The target is a flavin reductase family protein from Alphaproteobacteria.

Target sequence: MTPELNSAFKAAMRRLAATVTVLSTTAENGSRHGMTATAVTSVSADPPAVLACVNRSAALHAQLGLGRRLCINLLHCSQQRLSEVFAGGMEGDIRFNEGDWLNNAEGVPYLADAQANIFCEIEALHAYGTHSVCIGRVTSAVCRADVAPLVYQDGTYMCTGPLVE

Starting nanobody, numbered sequentially along the chain: DVQLVESGGGLVQPGGSLRLSCAASGFTFSSFDMGWFRQAPGKEREFIGGISASGGSTYYAVSVKGRFTISRDNSKNTLYLQMNSLRPEDTAVYYCAAIEYDIEYQEPLAEYWGQGTLVTVSS

Predicted structure:
């Protein structure tokens, strides 16, 4: 891998607009873990399944495993502060003081006023390079009525809007 | 623009104490993990410790653990390093640094550095 290729790759990927999410789960000891992520997409309609790419060095990664549960919280465009709080690797449970976090019946933390909450059970976890690809079978999903997702593109947060003209 | 300005360096005798400060401006200080590094003459820059954005977690290199304490005051946009039981091998230029994390790859995106403050420990 050359520095020129790395720069070109990252420049290209900055053009790929993405909805900002926070991944959230509970460790076996009951502590909550969460991390901002943009590498999230649907995989299958039947069964309903999603994937997320998670850095293998991140604290959240240690909580992933087959049969483990997590929530993918798509952020509303008013929730940029939550993306910032959940970015980085050093904060523990204290970051959950920002935002209105609840727990579902299985103890998985979720953001009450998110654009959407997608609850899943992990069925595949594949390491590749710096990250693992985590595939989750969707067990439940809840959506906020208004559709205004937080988007990240070229290092900038934005809302969406209809095409003009 | 991002600015980090270290202060509080100087000459101190072995066994003495010093408190360094790092004043931050040009960014949302409370959103950044912060760290202290040092570079002795002729040596590579050495990480000595860090503190999470909220101030809730700290960590220290073995060479300074138990002697140095990192703290921050987010209301004053200031990072601190309390250095106790100083030794001649602590002589170095001390730098504060701010870490920005890339949300696309969940990794450090950029580091912002101060210009440094010199600490000399000598009799």
């Amino acid at each position: 891998m050359t520095p020129e290729l790395n720069s070109a790759f990252k420049a290209a990927m900055r053009r790929l607009a993405a909805t900002v999410t926070v991944l959230s789960t509970t460790a076996e000891n009951g502590s909550r873990h969460g991390m901002t992520a943009t590498a999230v997409t649907s995989v299958s309609a039947d069964p309903p399944a999603v994937l997320a790419c998670v850095n293998r060095s991140a604290a959240l990664h240690a909580q992933l495993g087959l049969g483990r549960r997590l929530c993918i919280n798509l952020l509303h465009c008013s929730q940029q502060r939550l993306s910032e709080v959940f970015a980085g690797g050093m904060e523990g449970d204290i970051r959950f003081n920002e935002g209105d976090w609840l727990n579902n019946a299985e103890g998985v933390p979720y953001l009450a006023d998110a654009q959407a909450n997608i609850f899943c059970e992990i069925e595949a976890l594949h390491a590749y390079g710096t990250h693992s690809v985590c595939i989750g079978r969707v067990t439940s999903a809840v959506c906020r009525a208004d559709v205004a997702p937080l988007v990240y593109q070229d290092g900038t947060y934005m809302c969406t809007g209809p095409l003009v003209e | 623009d991002v600015q980090l300005v270290e202060s509080g360096g100087g000459l101190v005798q072995p066994g003495g104490s010093l408190r360094l400060s790092c004043a931050a401006s040009g960014f949302t200080f409370s959103s950044f993990d912060m760290g202290w590094f040092r570079q002795a003459p002729g040596k590579e820059r050495e990480f000595i410790g860090g503190i999470s954005a909220s101030g809730g977690s700290t960590y220290y290199a073995v060479s300074v653990k138990g002697r140095f304490t990192i703290s921050r005051d987010n209301s004053k946009n200031t990072l601190y390093l309390q250095m106790n039981s100083l030794r001649p091998e602590d002589t170095a230029v001390y730098y504060c640094a701010a870490i920005e994390y890339d949300i696309e790859y969940q990794e450090p995106l950029a580091e912002y550095w101060g210009q440094g403050t010199l600490v000399t420990v000598s009799s």

Every structure and binding outcome here is a computed prediction, and none comes from an experiment.

Under S31A, in CDR1 of the nanobody, predicted affinity for the target holds steady. The substitution removes only a hydroxyl. Neither this variant nor the starting design, which serves as the reference, can be placed reliably on the target, so there are no contacts to compare.

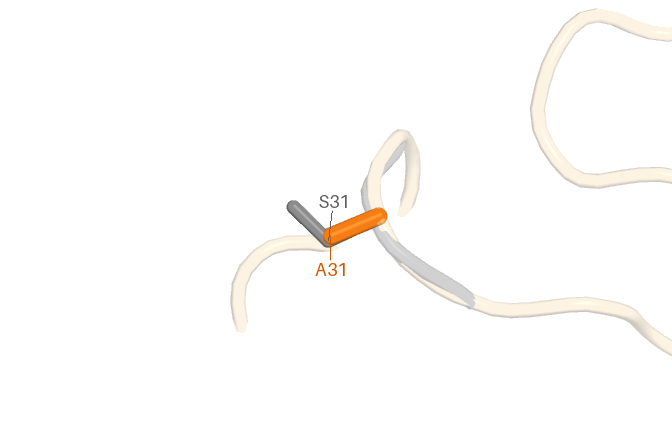
S31A, with the old binder laid onto the new pose, the old side chain gray and the new one orange; target residues, blue in close-ups, are too distant to be drawn here. Throughout, dashed lines are the polar contacts of just the one model drawn; the discussion ignores those that don't recur across predictions.

With I103D, in CDR3, the modelled association seems to deteriorate, and isoleucine stays. A branched hydrocarbon becomes a carboxylate, which is costly to bury. The position may prefer a nonpolar side chain, though without a dependable pose that is only an inference.

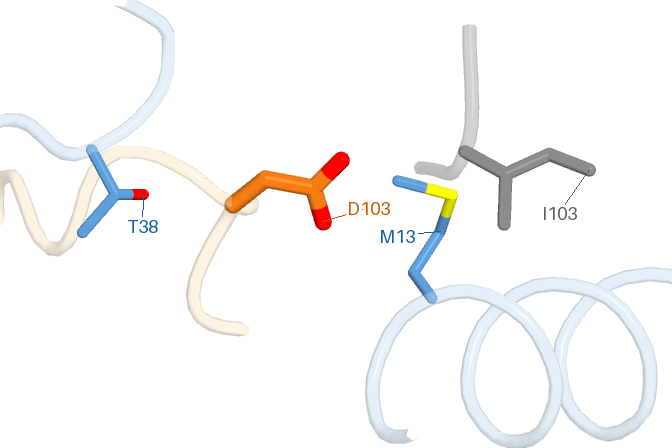
I103D, with the old binder laid onto the new pose, near target M13 and T38.

Q106V, also in CDR3, is predicted to destabilize the complex and is dropped. Valine is shorter than glutamine, and its side chain cannot form hydrogen bonds. Either difference could matter, but the docking is too uncertain to say which.

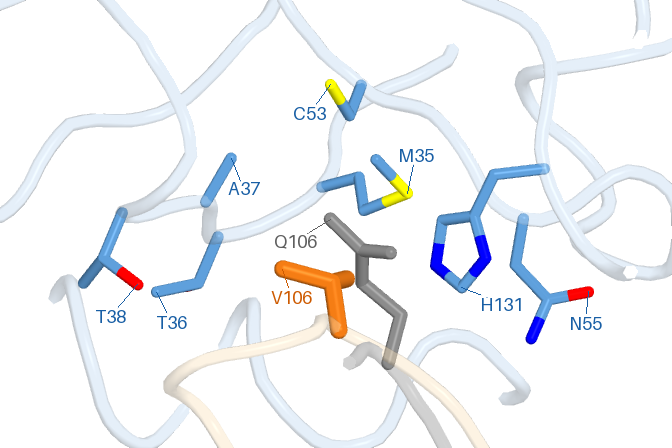
Q106V among target M35, T36, C53, N55 and H131.

Under Y59H, in CDR2, computed affinity is about the same, and the reference stands. A smaller, more polar ring replaces the phenol, and the binder finds no settled orientation with either.

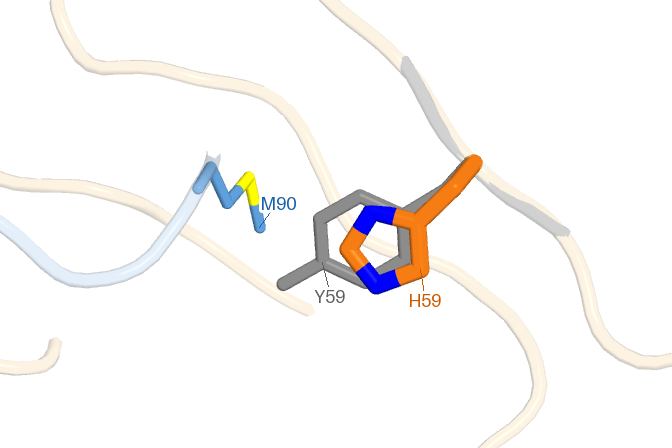
Y59H, with the old binder superposed on the new pose, beside target M90.

With Q106L, the predicted association appears weaker, and glutamine stays. There is again no trustworthy pose. Leucine is closer to glutamine in size than valine is, so their shared result suggests that the missing amide matters more than lost bulk.

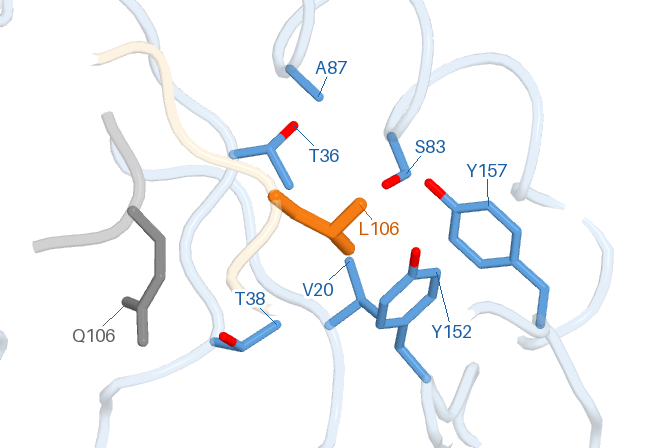
Q106L, with the old binder laid onto the new pose, among target T36, T38, A87, Y152 and Y157.

S31R leaves the modelled stability of the complex unchanged and is not kept. The placement remains unresolved. Since both a small alanine and a long, charged arginine make little difference, this CDR1 position seems to count for little in the starting design.

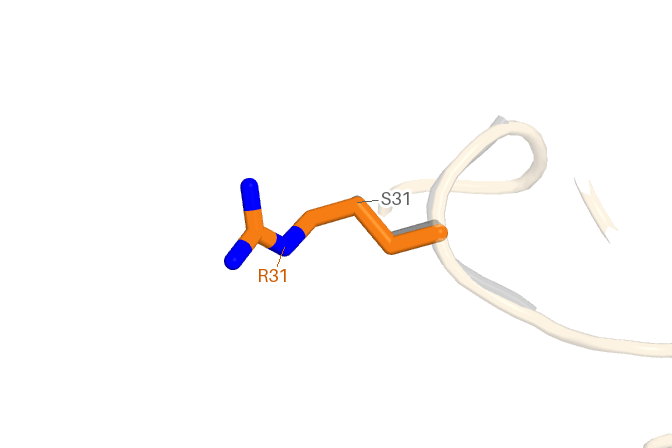
S31R, with the old binder superposed on the new pose and no target residue near enough to draw.

Under A53S, expected affinity stays level, and the reference is unchanged. The added hydroxyl offers CDR2 a hydrogen-bonding group, but neither version docks clearly enough to identify a partner for it.

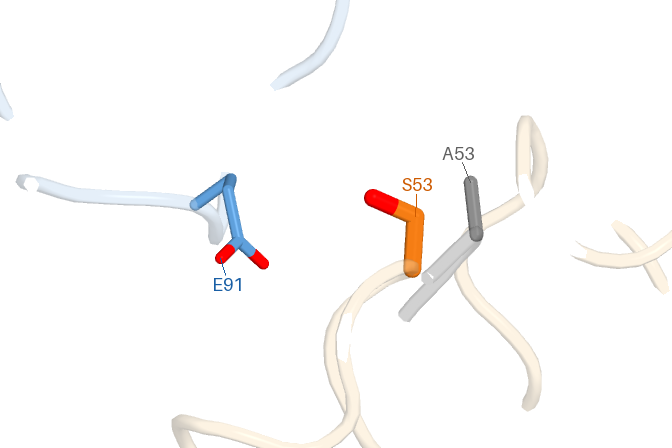
A53S beside target E91.

With E104R, in CDR3, the computed association seems to hold, and glutamate stays. Reversing a charge is a substantial chemical change, so the flat response argues against a decisive ion pair here, although the binding mode is still undefined.

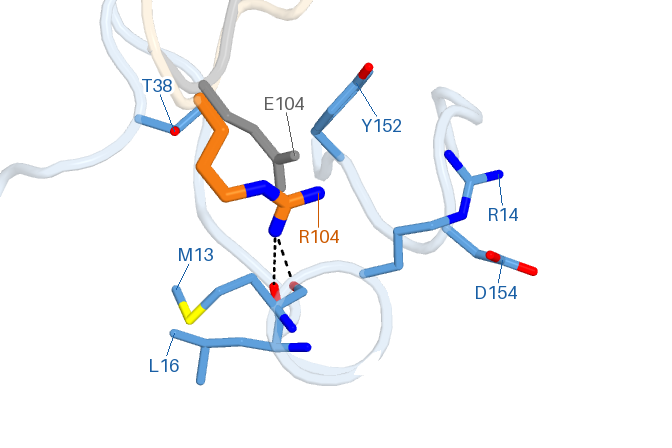
E104R near target M13, R14, Y152 and D154.

P108I is predicted to stabilize the complex, and this variant becomes the reference. The nanobody now adopts a credible pose, yet its I108, in CDR3, makes no persistent contact with the target. Proline restricts the backbone and lacks an amide hydrogen, so replacing it may let the loop present its other residues better. Isoleucine could also contribute packing within the binder, and this variant cannot separate those possibilities.

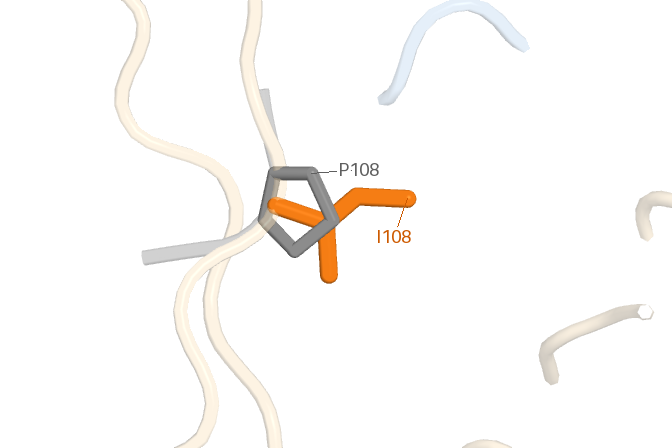
P108I, with no target residue close enough to be drawn.

Under I103L, predicted affinity matches that of the new reference, and isoleucine is retained. Both isomers rest against target T36, T38, Y152 and Y157. Binder D102 also gains a salt bridge to target K10, with no net benefit. A patch of threonine methyl groups and tyrosine rings plausibly accepts either hydrocarbon shape, which would also fit the earlier setback with aspartate.

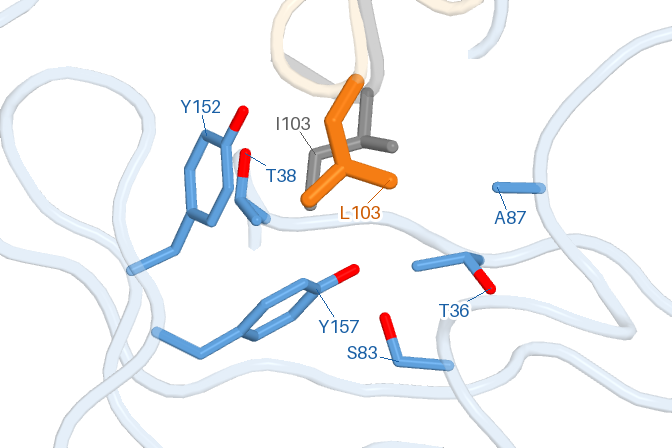
I103L against target T36, T38, Y152 and Y157.

With A110D, in CDR3, the modelled association seems to improve greatly, and the substitution joins P108I in the reference. Neither alanine nor aspartate holds a lasting contact with the target here. The pose shifts, however: binder framework residue F47 comes to lie against target M90 and I94, and S57 in CDR2 gains a hydrogen bond to target E84. The benefit is therefore probably indirect, perhaps through a change in how CDR3 sits, though the contacts do not show how aspartate brings it about.

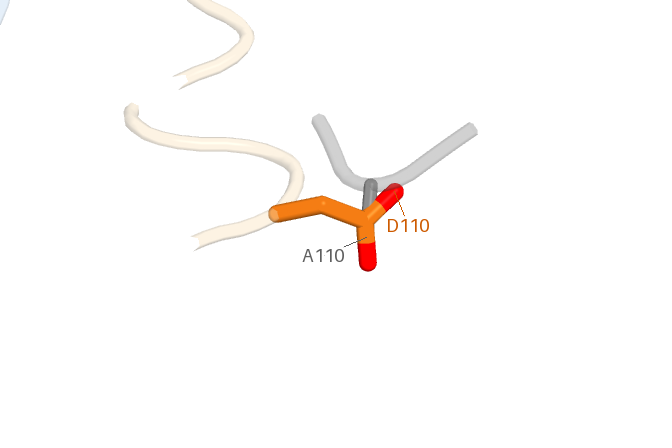
A110D, with no target residue within drawing range.

Y105F, in CDR3, leaves the complex about as stable in the prediction and is not adopted. Either ring nestles against target F9, K10 and H131, while the residue's backbone hydrogen-bonds to target N55 and H131. The neighboring binder Q106 loses its hydrogen bond to H131 at no evident cost. The ring and main chain appear to do the work at position 105, with the hydroxyl dispensable.

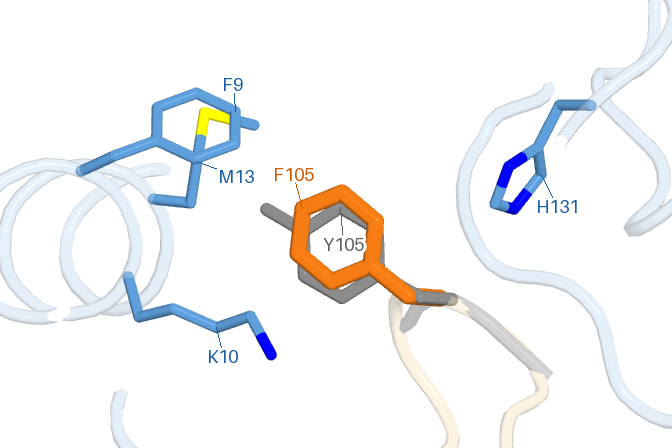
Y105F against target F9, K10, M13 and H131.

Under Q106R, computed affinity drops sharply, and the variant is discarded. In the reference, binder Q106 lies against target M35 and hydrogen-bonds to H131 and to the backbone of C53 and N55, while its own backbone also bonds to N55. With arginine, the binder no longer has a reliable pose.

Glutamine's amide can both donate and accept hydrogen bonds, whereas arginine's longer, charged side chain only donates. Valine and leucine, tried in the starting design, can do neither. All three results fit a site that favors a neutral polar group at about glutamine's reach.

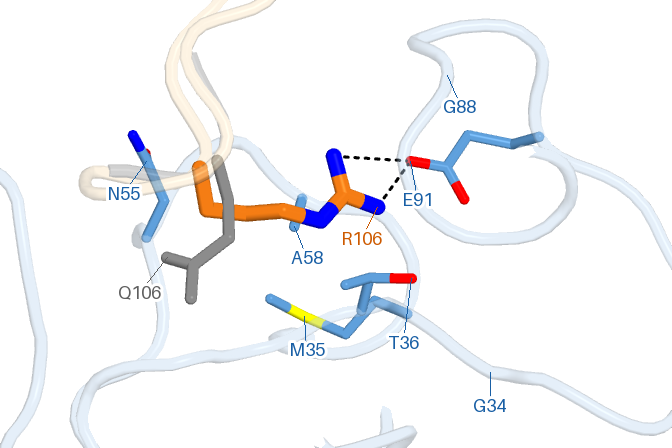
Q106R with target M35, T36, N55, G88 and E91.

With S57Q, in CDR2, the predicted association seems to weaken, so serine stays. Serine hydrogen-bonds to target E84 and to the backbone of R81. Glutamine leans on both residues and still bonds to R81, but the bonds to E84 and to the R81 main chain are gone. The short hydroxyl probably suits this close approach, and the added packing does not seem to repay its loss.

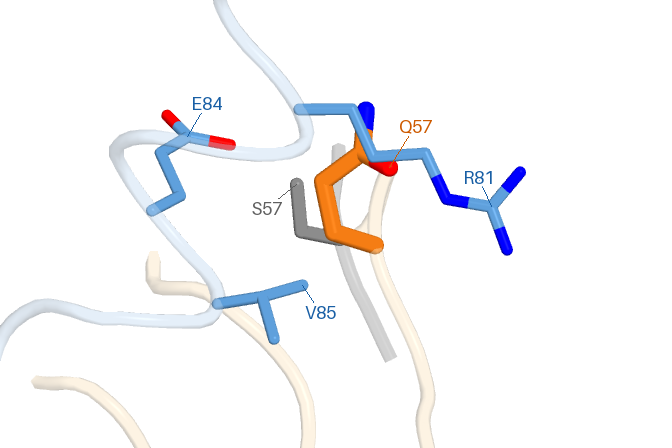
S57Q beside target R81, E84 and V85.

T58N has no appreciable effect on the computed stability of the complex and is not carried forward. This CDR2 residue hydrogen-bonds to target R81 through its backbone, which asparagine supplies just as threonine does. That likely explains the tolerance.

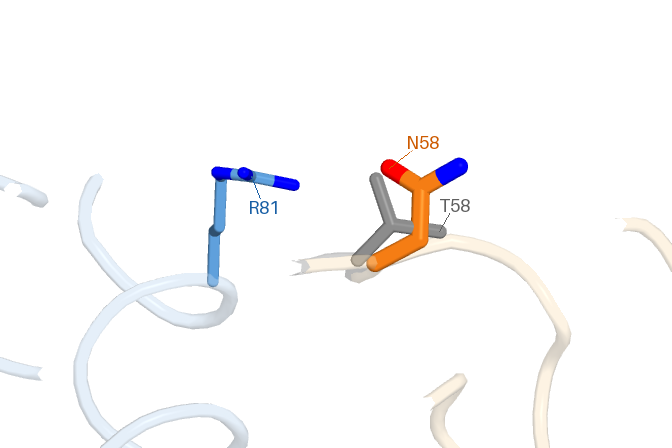
T58N beside target R81.

Under Y101I, in CDR3, expected affinity holds steady, and the reference keeps tyrosine. The ring covers target A87 and G88, whereas isoleucine reaches only G88, and binder I103 also loses touch with target T38. These particular contacts apparently contribute little, or their loss is offset in a way the model does not reveal.

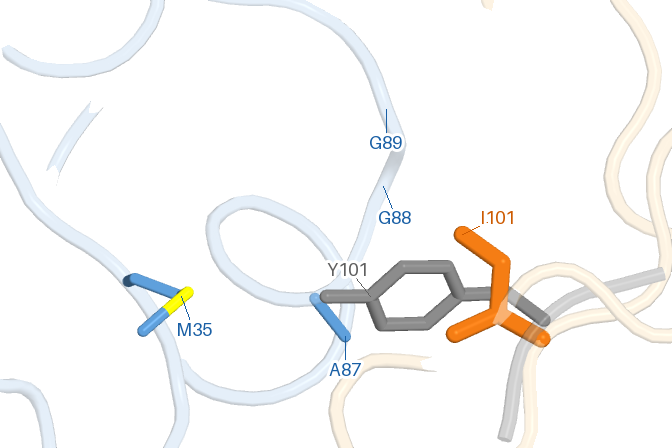
Y101I near target M35, A87, G88 and G89.

With D33N, in CDR1, the modelled association appears far stronger, and this variant becomes the reference. Aspartate only grazes target G88, while asparagine sits against it and hydrogen-bonds to its backbone. Binder S57 also gains packing against target R81.

The two side chains are nearly the same size, so the difference is probably chemical. A glycine-rich loop offers mostly main chain, and a carboxylate has no hydrogen to give to a carbonyl oxygen there. The amide supplies a donor and removes a charge that would be expensive to strip of water.

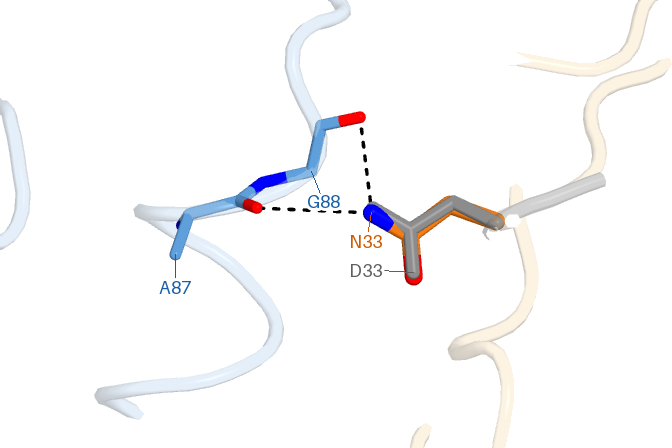
D33N beside target A87 and G88.

G35N, also in CDR1, is predicted to destabilize the complex severely and is not kept. Glycine just brushes target M90, and asparagine makes no consistent target contact. Around it, binder N33 loses its hydrogen bond to the target G88 backbone, binder F37 comes away from target M90, and binder S57 no longer rests against target E84. Binder Y59 picks up a contact with M90, evidently not enough to compensate. Glycine probably leaves room for the methionine, and a polar side chain in that space disturbs the surrounding fit.

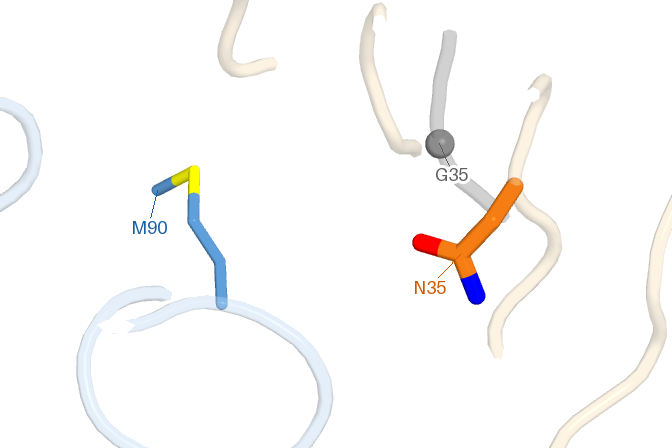
G35N near target M90.

The best design of the run carries D33N, P108I and A110D. It has a confidently modelled interface and is predicted to bind far better than the starting nanobody.

Final sequence: DVQLVESGGGLVQPGGSLRLSCAASGFTFSSFNMGWFRQAPGKEREFIGGISASGGSTYYAVSVKGRFTISRDNSKNTLYLQMNSLRPEDTAVYYCAAIEYDIEYQEILDEYWGQGTLVTVSS

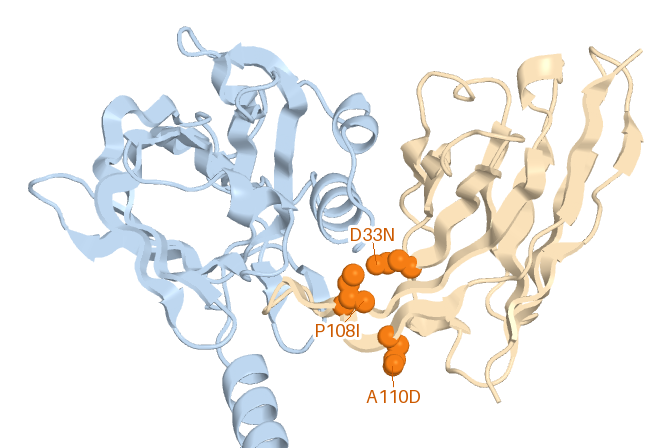
The whole final complex, with the target pale blue, the binder pale orange and the side chains changed by D33N, P108I and A110D as orange spheres.

The predictions favor a binder whose CDR3 combines nonpolar packing with well-placed hydrogen bonds. That means glutamine at 106 for the backbone of target C53 and N55, isoleucine or leucine at 103 against target Y152 and Y157, and tyrosine or phenylalanine at 105 against target F9, K10 and H131. Binder D102 and E107 form salt bridges with target K10 in the final model, though neither was varied. Isoleucine at 108 and aspartate at 110 are favored without steady contacts of their own, probably because they help position the loop.

Along target R81 to E98, the models favor asparagine at binder position 33 for the G88 backbone, serine at 57 for E84, and glycine at 35 next to M90. The nanobody framework takes part too: F37 and F47 meet target M90, the Y60 backbone bonds to target N97, and K65 pairs with target E98. Binder Y59 lies across target V85, I94, R95 and E98, while positions 58 and 101 tolerate the alternatives tried. The changes to avoid, on these predictions, are a negative charge at 33 or 103, proline at 108, added bulk at 35 or 57, and an aliphatic or positively charged replacement for the glutamine at 106.